Minibinder design against a Flavobacteriaceae nuclear transport factor 2 family protein

The target was a nuclear transport factor 2 family protein from Flavobacteriaceae, or possibly one domain of it.

Target sequence: MIKKKLQVLCVVICCMSFTTSKAQNNESEKQVISTVQTYFKGYKAGSPEILKEVFHQNFHLSWSDPWRNNAFFQVNREGMFKFFNADWSKLKINSEILEAKVFNNSAYCLAKVTLEGLVVWTDHINLLKLSDGKWWIVSKTSEGKIIK

The binder was a 92-residue helical minibinder, starting from this sequence: DEMTKEEYEEKEEEFIRLYEEFVERVDKGEISPDLLEEFKNLIQDFFRLFSYAVSDDYNNGDPSDEFSDEFGEYFQALIAIFADLQDKARND

In silico complex, binder last:
């Protein structure tokens, strides 16, 4: 009788632990995807105000410049905002999340951003869930391929 | 390759002249598939200049925001013209 009660308790504890962990990962994944989708929205709108909602103040962008023989360039958040302070709504932009992975309070997102007729960007996006309980984009590494 | 400041300034002046020429041709209604391809190349040259300018401002630690803002305005105008030319080409 004691053995059966102990076995039932172990099963209940394991199920509760598994269910709680899966629910937390699913919610975190939704939040990460939502954060990256806000980046796409801010990109298309050319809106630093939207981008400030998801890019941490200490964010850094690194990229390989396809027009400069893949030379390495880097800017901070404010430098990146200069690229996006324009009305992009007339340009056909396709934005796509290829992969999103959550590791407790850190995450990685792979995205493809196509500026039709110009360039395809592969974005490697890193996110942290910080002490404010919010997911922030803290770094992005991007590779561009010119559309011929 | 690192671009010297003098090389950048020469290329910037050439870009402005080419940009003004394209605007004038578009205003005259001189639109063709060849013009769209030439304008696409002008936008690619702009990306080369703008990437240098923004990165130079960041790396030197005391950038001129006036310079970057001026290029931001050219970039916005180029994107709008390119989008209009693409739409006209599709509708023909």
């Amino acid at each position: 009788m004691i053995k059966k009660k102990l076995q039932v308790l172990c099963v209940v504890i394991c199920c509760m632990s598994f269910t709680t962990s899966k629910a937390q990962n699913n919610e975190s994944e939704k939040q990460v995807i939502s954060t990256v989708q806000t980046y796409f929205k801010g990109y298309k709108a050319g809106s630093p105000e939207i981008l400030k909602e998801v890019f941490h103040q200490n964010f850094h962008l690194s990229w390989s410049d396809p027009w400069r023989n893949n030379a390495f360039f880097q800017v901070n958040r404010e430098g990146m905002f200069k690229f996006f302070n324009a009305d992009w709504s007339k340009l056909k932009i396709n934005s796509e999340i290829l992969e999103a992975k959550v590791f407790n309070n850190s995450a990685y997102c792979l995205a493809k951003v196509t500026l039709e007729g110009l360039v395809v960007w592969t974005d490697h996006i890193n996110l942290l869930k910080l002490s404010d309980g919010k997911w922030w984009i803290v770094s992005k590494t991007s590779e561009g391929k010119i559309i011929k | 390759d690192e671009m010297t400041k003098e090389e950048y300034e020469e290329k910037e002046e050439e870009f402005i002249r080419l940009y003004e020429e394209f605007v004038e041709r578009v205003d005259k209604g001189e639109i063709s598939p060849d013009l769209l391809e030439e304008f696409k190349n002008l936008i690619q040259d702009f990306f080369r200049l703008f990437s240098y300018a923004v990165s130079d401002d960041y790396n030197n630690g005391d950038p001129s925001d006036e310079f970057s803002d001026e290029f931001g305005e050219y970039f916005q105008a180029l994107i709008a013209i390119f989008a209009d030319l693409q739409d006209k080409a599709r509708n023909d």

The target site spanned strands (including Trp63, Asp65, Phe73 and Ile146), helical segments (including Lys82, Phe83 and Trp88) and loops (including Trp67, Arg68, Leu91 and Glu116). All structures were computer models, and the effects on binding were estimated from them without experimental testing. Each trial mutated the best design so far, called the incumbent. The first incumbent was the starting design, which could not be placed reliably on the target.

Trial 1 combined R48I and F50E in the binder's second helix, and the predicted interaction was undermined. One mutation replaced a positive charge with a branched hydrocarbon, and the other replaced an aromatic ring with an acid. Neither design had a dependable placement, so contacts could not explain the decline. The pair was dropped.

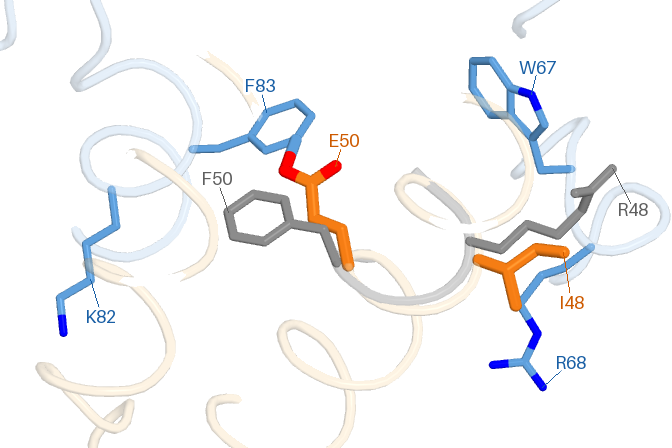
R48I and F50E are shown with target Trp67, Arg68, Lys82 and Phe83, with old side chains in gray, new ones in orange and target residues in blue. Throughout, dashed lines are the polar contacts of just the one model drawn; the text follows the consensus of the predictions, so the two can differ.

Trial 2 made S68G and F75N in the third helix, and the modeled interaction with the target suffered. Glycine and asparagine both tend to be poor helix formers, which may have mattered, but the binding arrangement remained too uncertain to interpret. The starting design stayed the incumbent.

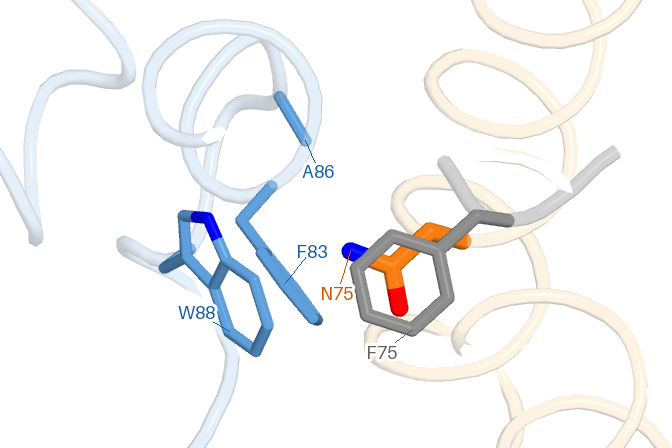
F75N is shown with target Phe83, Ala86 and Trp88.

Trial 3 introduced K40F in the second helix, following which the complex was predicted to be less stable. A flexible, charged side chain became a rigid, nonpolar one. There were again no trustworthy contacts to compare, and Lys40 was retained.

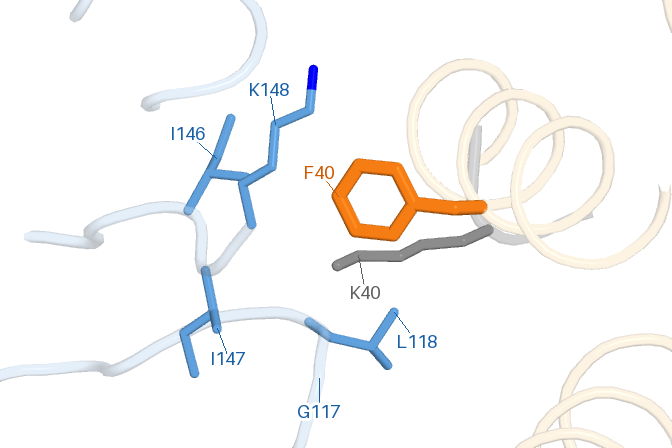
K40F is shown with target Gly117, Leu118, Ile146, Ile147 and Lys148.

Trial 4 paired Q44Y in the second helix with F75Q in the third, and produced tighter predicted binding. The binder now had a well-defined position. Its Tyr44 lay against target Trp67, Leu118 and Ile146 and hydrogen-bonded to the Leu118 backbone. Its Gln75 hydrogen-bonded to the backbone of target Phe83 and rested on Ala86 and Trp88. Both residues offered a polar tip that suited exposed backbone beside nonpolar side chains, though their contributions could not be separated. Both were carried forward.

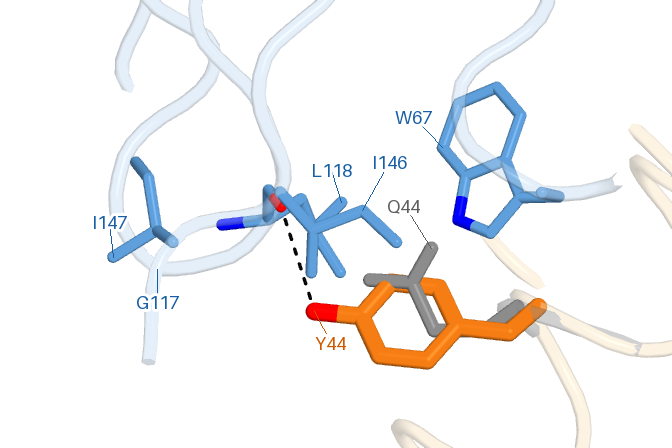
Q44Y is shown with target Trp67, Gly117, Leu118, Ile146 and Ile147.

Trial 5 made F50W and Y52V in the second helix, leaving the predicted interaction essentially undisturbed. Trp50 covered target Lys82 and Phe83 as Phe50 had. Val52 sat against target Arg68, which Tyr52 had only grazed, and binder Asp62 gained a salt bridge to target Lys82. These changes brought no net advantage, and the incumbent stood.

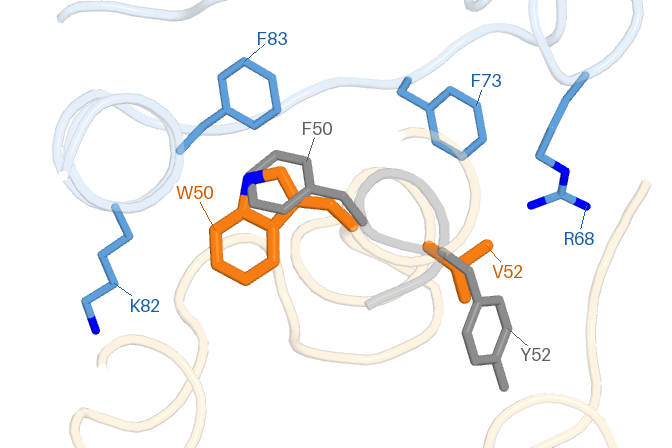
F50W and Y52V are shown with target Arg68, Phe73, Lys82 and Phe83.

Trial 6 tested Y44M alone, and the modeled interaction suffered. Binder Tyr44 had contacted target Trp67, Leu118 and Ile146, whereas the methionine variant could not be placed with confidence. Methionine is nonpolar but lacks a flat ring and a hydroxyl to reach the Leu118 backbone, suggesting that hydrophobicity alone was insufficient here. Tyrosine was kept.

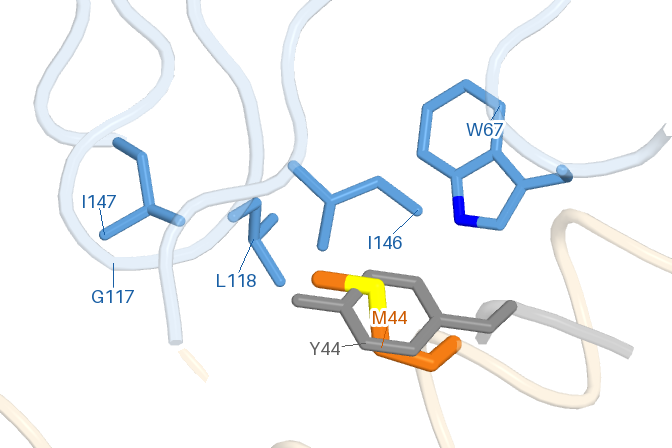
Y44M is shown with target Trp67, Gly117, Leu118, Ile146 and Ile147.

Trial 7 introduced Q86G in the third helix, and the computed complex was less stable. Binder Gln86 had hydrogen-bonded to the backbone of target Glu116, and with glycine the binder's placement became uncertain. Losing that bond, loosening the helix, or both could have been responsible. The mutation was discarded.

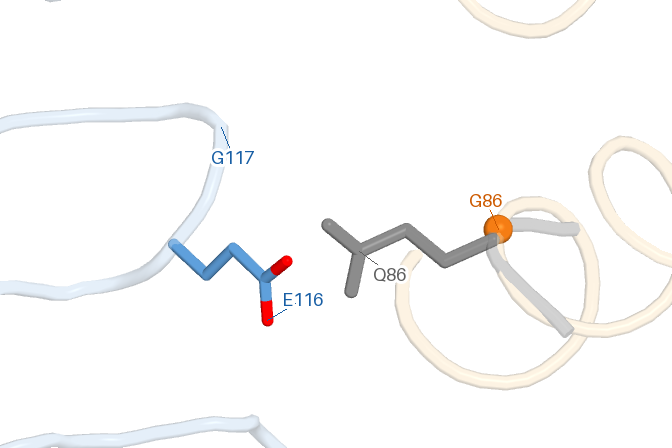
Q86G is shown with target Glu116 and Gly117.

Trial 8 made R48S in the second helix, which produced much tighter predicted binding. Binder Arg48 had leaned on target Trp67 and Arg68 and hydrogen-bonded to the Trp67 backbone. Ser48 touched both residues without that bond. A plausible explanation was relief from holding a long, positive side chain against the target's own arginine. Isoleucine had also removed this charge in trial 1, but alongside another mutation and in a binder with no settled position. The serine variant became the incumbent.

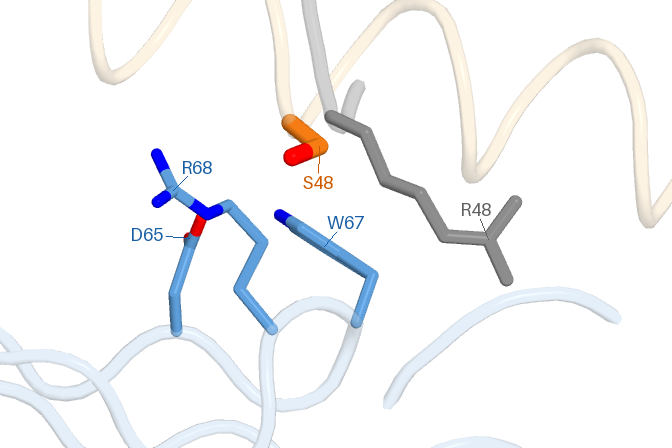
R48S is shown with target Asp65, Trp67 and Arg68.

Trial 9 combined Y44L and S51R in the second helix, and the predicted interaction was severely undermined. Leu44 still met target Trp67 and Ile146 but lost both the contact and the hydrogen bond with Leu118. Binder Ser51 had nestled against target Trp63 and Phe73 while hydrogen-bonding to Asp65. Arg51 instead lay along Trp63, Phe83 and Trp121, forming no salt bridge with Asp65. Binder Asp1 also lost a backbone hydrogen bond to target Arg68. Either mutation could have caused the decline, and neither was kept.

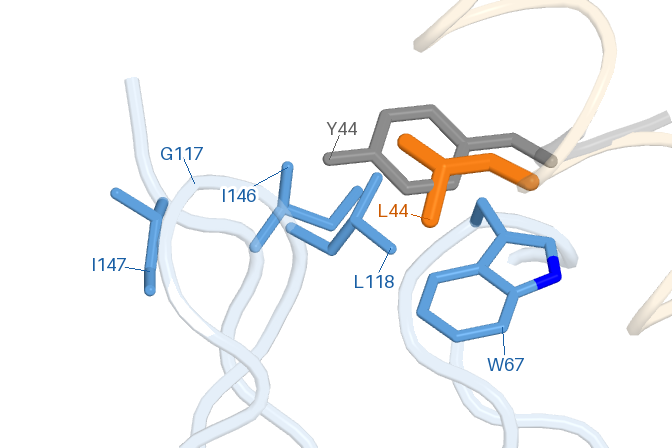
Y44L is shown with target Trp67, Gly117, Leu118, Ile146 and Ile147.

Trial 10 made K40E and D56E in the second helix, and the modeled interaction suffered greatly. Binder Lys40 had hydrogen-bonded to the backbones of target Gly117 and Ile147, while Asp56 had made a backbone-to-backbone bond with Gln74. The variant had no reliable placement. Glutamate cannot donate to backbone carbonyls as lysine can, which offered one explanation, although a role for D56E could not be excluded. The incumbent remained.

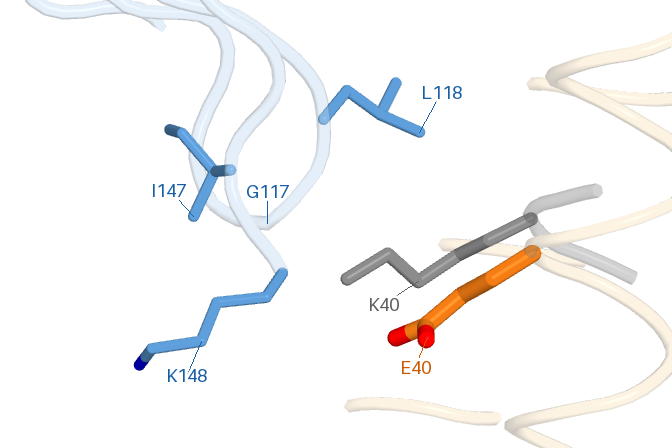
K40E is shown with target Gly117, Leu118, Ile147 and Lys148.

Trial 11 paired the reversion Y44Q with Q76Y in the third helix, and the complex was predicted to be far less stable. The pair removed binder Tyr44 from target Trp67, Leu118 and Ile146, and replaced Gln76, which had touched Asp87 and hydrogen-bonded to its backbone. No dependable binding arrangement survived. This fitted a need for tyrosine at 44 without isolating it, and both mutations were dropped.

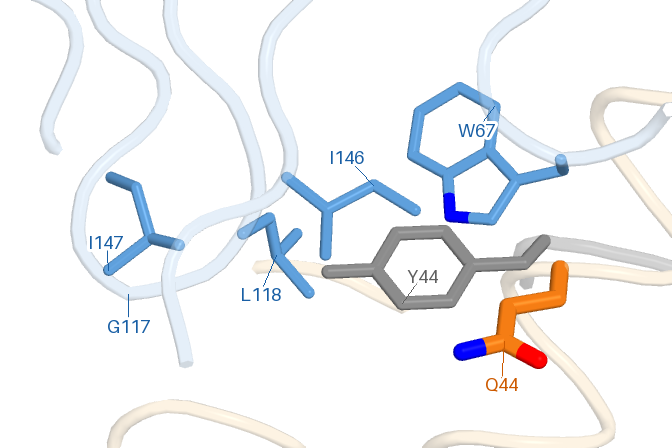
Y44Q is shown with target Trp67, Gly117, Leu118, Ile146 and Ile147.

Trial 12 made P63L in a binder loop and A89L in the third helix, giving tighter predicted binding. Pro63 had rested on target Lys82, which Leu63 only brushed, and neither residue at 89 had a lasting target contact. Elsewhere, binder Lys40 gained contact with target Leu118 but lost its bond to Gly117, binder Val54 reached Gly79, and Ser48 left Arg68. The contacts did not clearly explain the gain, which may have been indirect. Both leucines were carried forward.

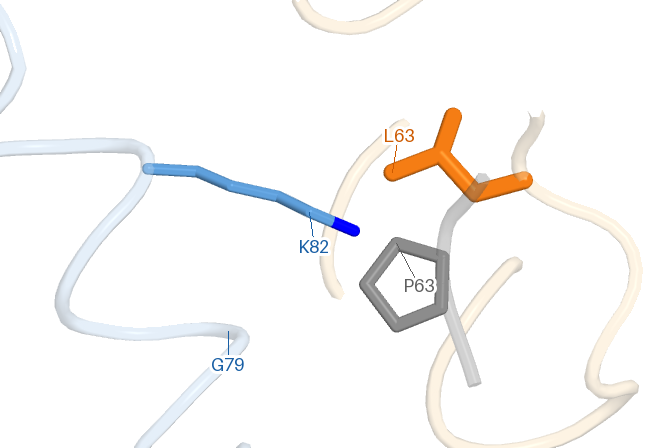
P63L is shown with target Gly79 and Lys82.

Trial 13 tested F82E in the third helix, and the predicted interaction was badly undermined. Binder Phe82 had covered target Leu91, Gly117 and Leu118. Glu82 still reached the leucines but lost Gly117, and binder Ser51 lost its hydrogen bond to target Asp65. Placing a carboxylate against this nonpolar patch probably cost water contacts with nothing to replace them. Phenylalanine was retained.

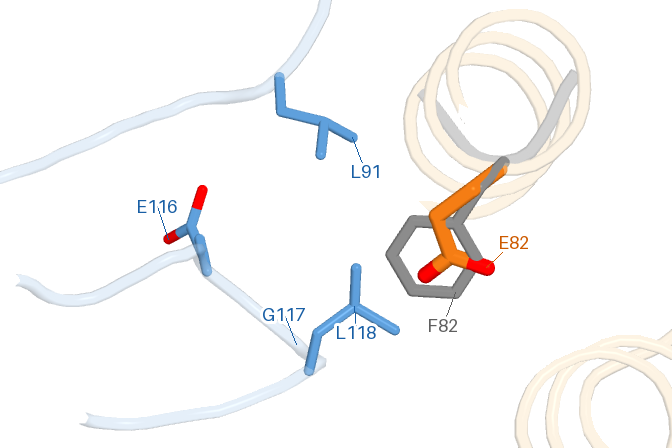
F82E is shown with target Leu91, Glu116, Gly117 and Leu118.

Trial 14 combined F50M and Q76R, and the modeled interaction was largely unaffected. Binder Met50 kept the contact with target Phe83 but gave up Lys82. Arg76 traded glutamine's bond to the target Asp87 backbone for one to the Asn85 backbone, and touched Ala86. Binder Lys40 regained its bond to target Gly117. Losses and gains apparently balanced, and the incumbent was unchanged.

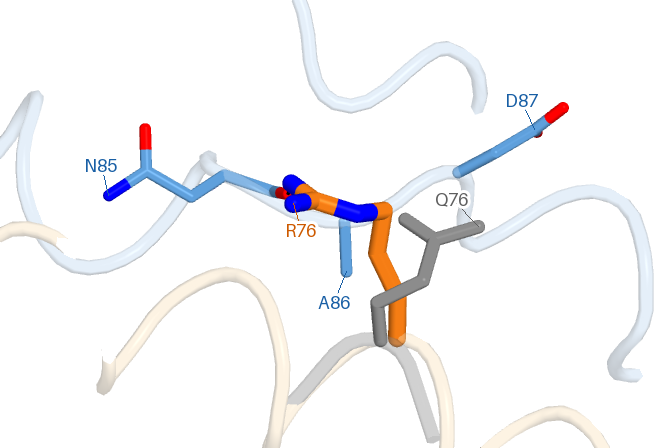
Q76R is shown with target Asn85, Ala86 and Asp87.

Trial 15 introduced I43V in the second helix, following which the computed complex was about equally stable. Valine met target Leu118 just as isoleucine had, so the extra carbon appeared dispensable. New contacts from binder Ala83 to target Leu91 and from binder Arg90 to target Lys92 brought no clear benefit. Ile43 stayed.

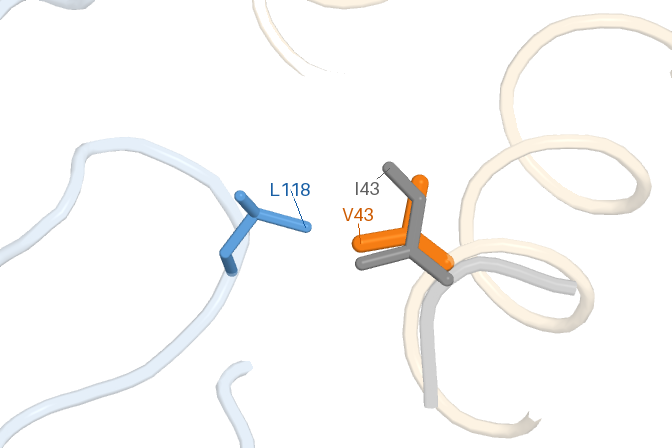
I43V is shown with target Leu118.

Trial 16 made Y44N and Q75H, which produced much weaker predicted binding. Binder Asn44 touched and hydrogen-bonded to target Trp67 but seemed too short to reach Leu118 and Ile146. Binder His75 kept Trp88 while losing Ala86 and the bond to the Phe83 backbone. Binder Ser51 also left target Trp63 and Phe73, and Lys40 exchanged its Leu118 contact for a bond to Gly117. The losses could not be assigned to one mutation, and the pair was rejected.

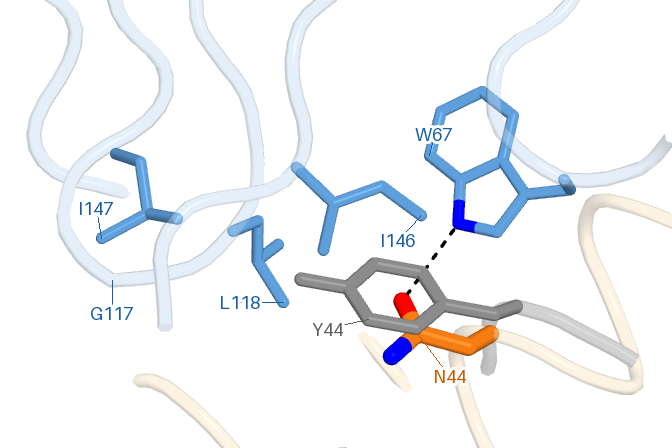
Y44N is shown with target Trp67, Gly117, Leu118, Ile146 and Ile147.

Trial 17 paired S51A with L63V, and the predicted interaction was undermined. Binder Ala51 still fitted against target Trp63 and Phe73 but had no hydroxyl for Asp65, while Val63 skimmed Lys82 as leucine had. Binder Ser48 picked up a hydrogen bond to target Asp65 and a contact with Arg68, evidently without compensating. The missing hydroxyl was the more visible explanation, though it was not tested alone. Neither mutation was kept.

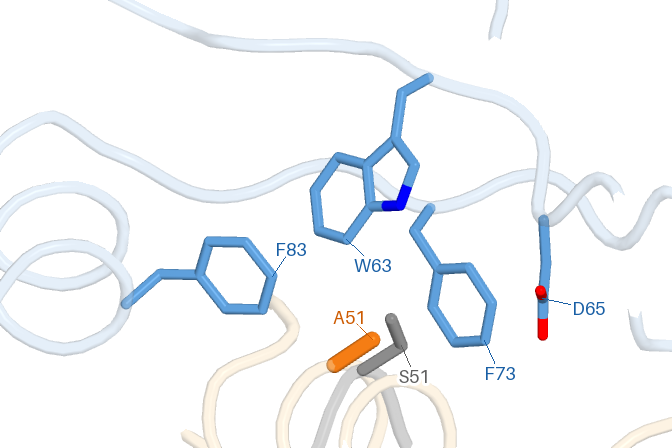
S51A is shown with target Trp63, Asp65, Phe73 and Phe83.

Trial 18 made S51M and S55M, a helical turn apart, and the modeled interaction suffered heavily. Binder Met51 kept target Trp63 and reached Phe83 but lost Phe73 and the Asp65 bond. Met55 extended serine's contact with Phe73 to Val75 and Phe83. Binder Val54 lost target Gly79, while Lys40 regained its Gly117 bond. The longer side chains may have held the helix away from the target despite their added contacts. Both serines remained.

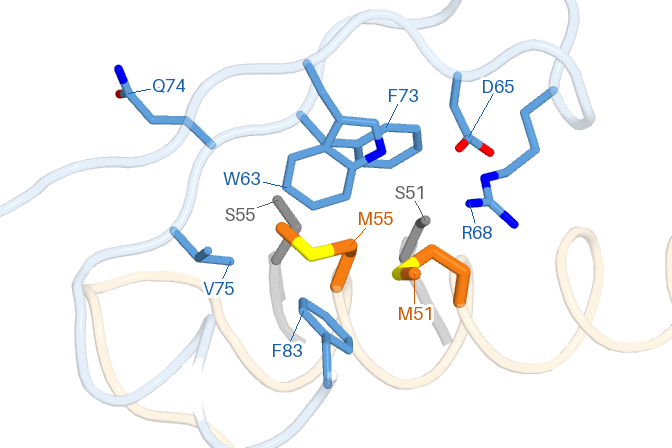
S51M and S55M are shown with target Trp63, Asp65, Arg68, Phe73, Gln74, Val75 and Phe83.

Trial 19 combined K40R and F47W in the second helix, and the complex was predicted to be more stable. Binder Phe47 had touched only target Trp67, whereas Trp47 also reached Phe83, Trp88, Leu115, Leu118 and Val119, apparently filling a hydrophobic pocket. Arg40 exchanged lysine's Leu118 contact and Ile147 backbone bond for contact with target Lys148 and a bond to the Gly117 backbone. Binder Tyr52 also came to lie against target Arg68 and hydrogen-bond to it. The tryptophan made the more conspicuous change, but the gain belonged to the pair, and both were kept.

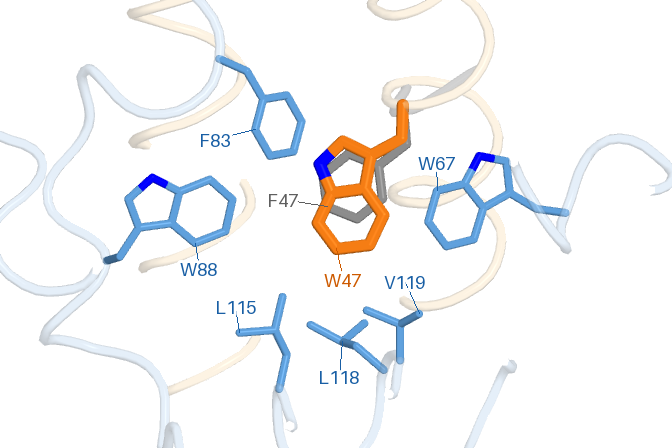
F47W is shown with target Trp67, Phe83, Trp88, Leu115, Leu118 and Val119.

That variant was the best design overall. It carried K40R, Q44Y, F47W, R48S, P63L, F75Q and A89L, had a confidently modeled interface, and was predicted to bind far better than the start.

Final sequence: DEMTKEEYEEKEEEFIRLYEEFVERVDKGEISPDLLEEFRNLIYDFWSLFSYAVSDDYNNGDLSDEFSDEFGEYQQALIAIFADLQDKLRND

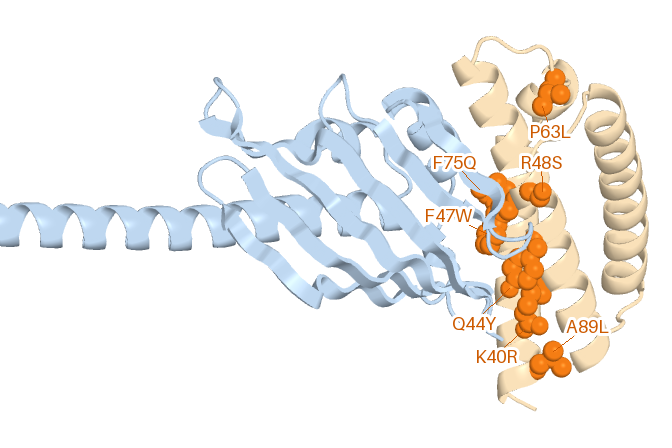
The whole final complex is shown with the target in pale blue, the binder in pale orange and side chains that differ from the start as orange spheres.

Taken together, the predictions favored an aromatic core on the binder's second and third helices: Tyr44 across target Trp67, Leu118 and Ile146, Trp47 in the neighboring pocket, and Phe82 over Leu91 and Leu118. Around it they favored hydrogen-bond donors facing target backbone, namely Arg40 toward Gly117, Gln75 toward Phe83 and Gln86 toward Glu116. They also favored small side chains along the second helix, with serine at 48, 55 and 51, where the hydroxyl met target Asp65. Binder positions 43, 50, 52 and 76 appeared more tolerant. At the rim, binder Asp1, Glu37, Asp57 and Arg90 formed modeled salt bridges with target Arg68, Lys148, Lys82 and Glu116 respectively, although none was tested by mutation.

The clearest things to avoid, according to the predictions, were arginine at binder position 48 beside target Arg68, an acid at 82, glycine at 86 and a nonaromatic replacement for Tyr44. Paired mutations also argued, less directly, against an acid at 40, loss of the hydroxyl at 51 and long side chains at 51 and 55.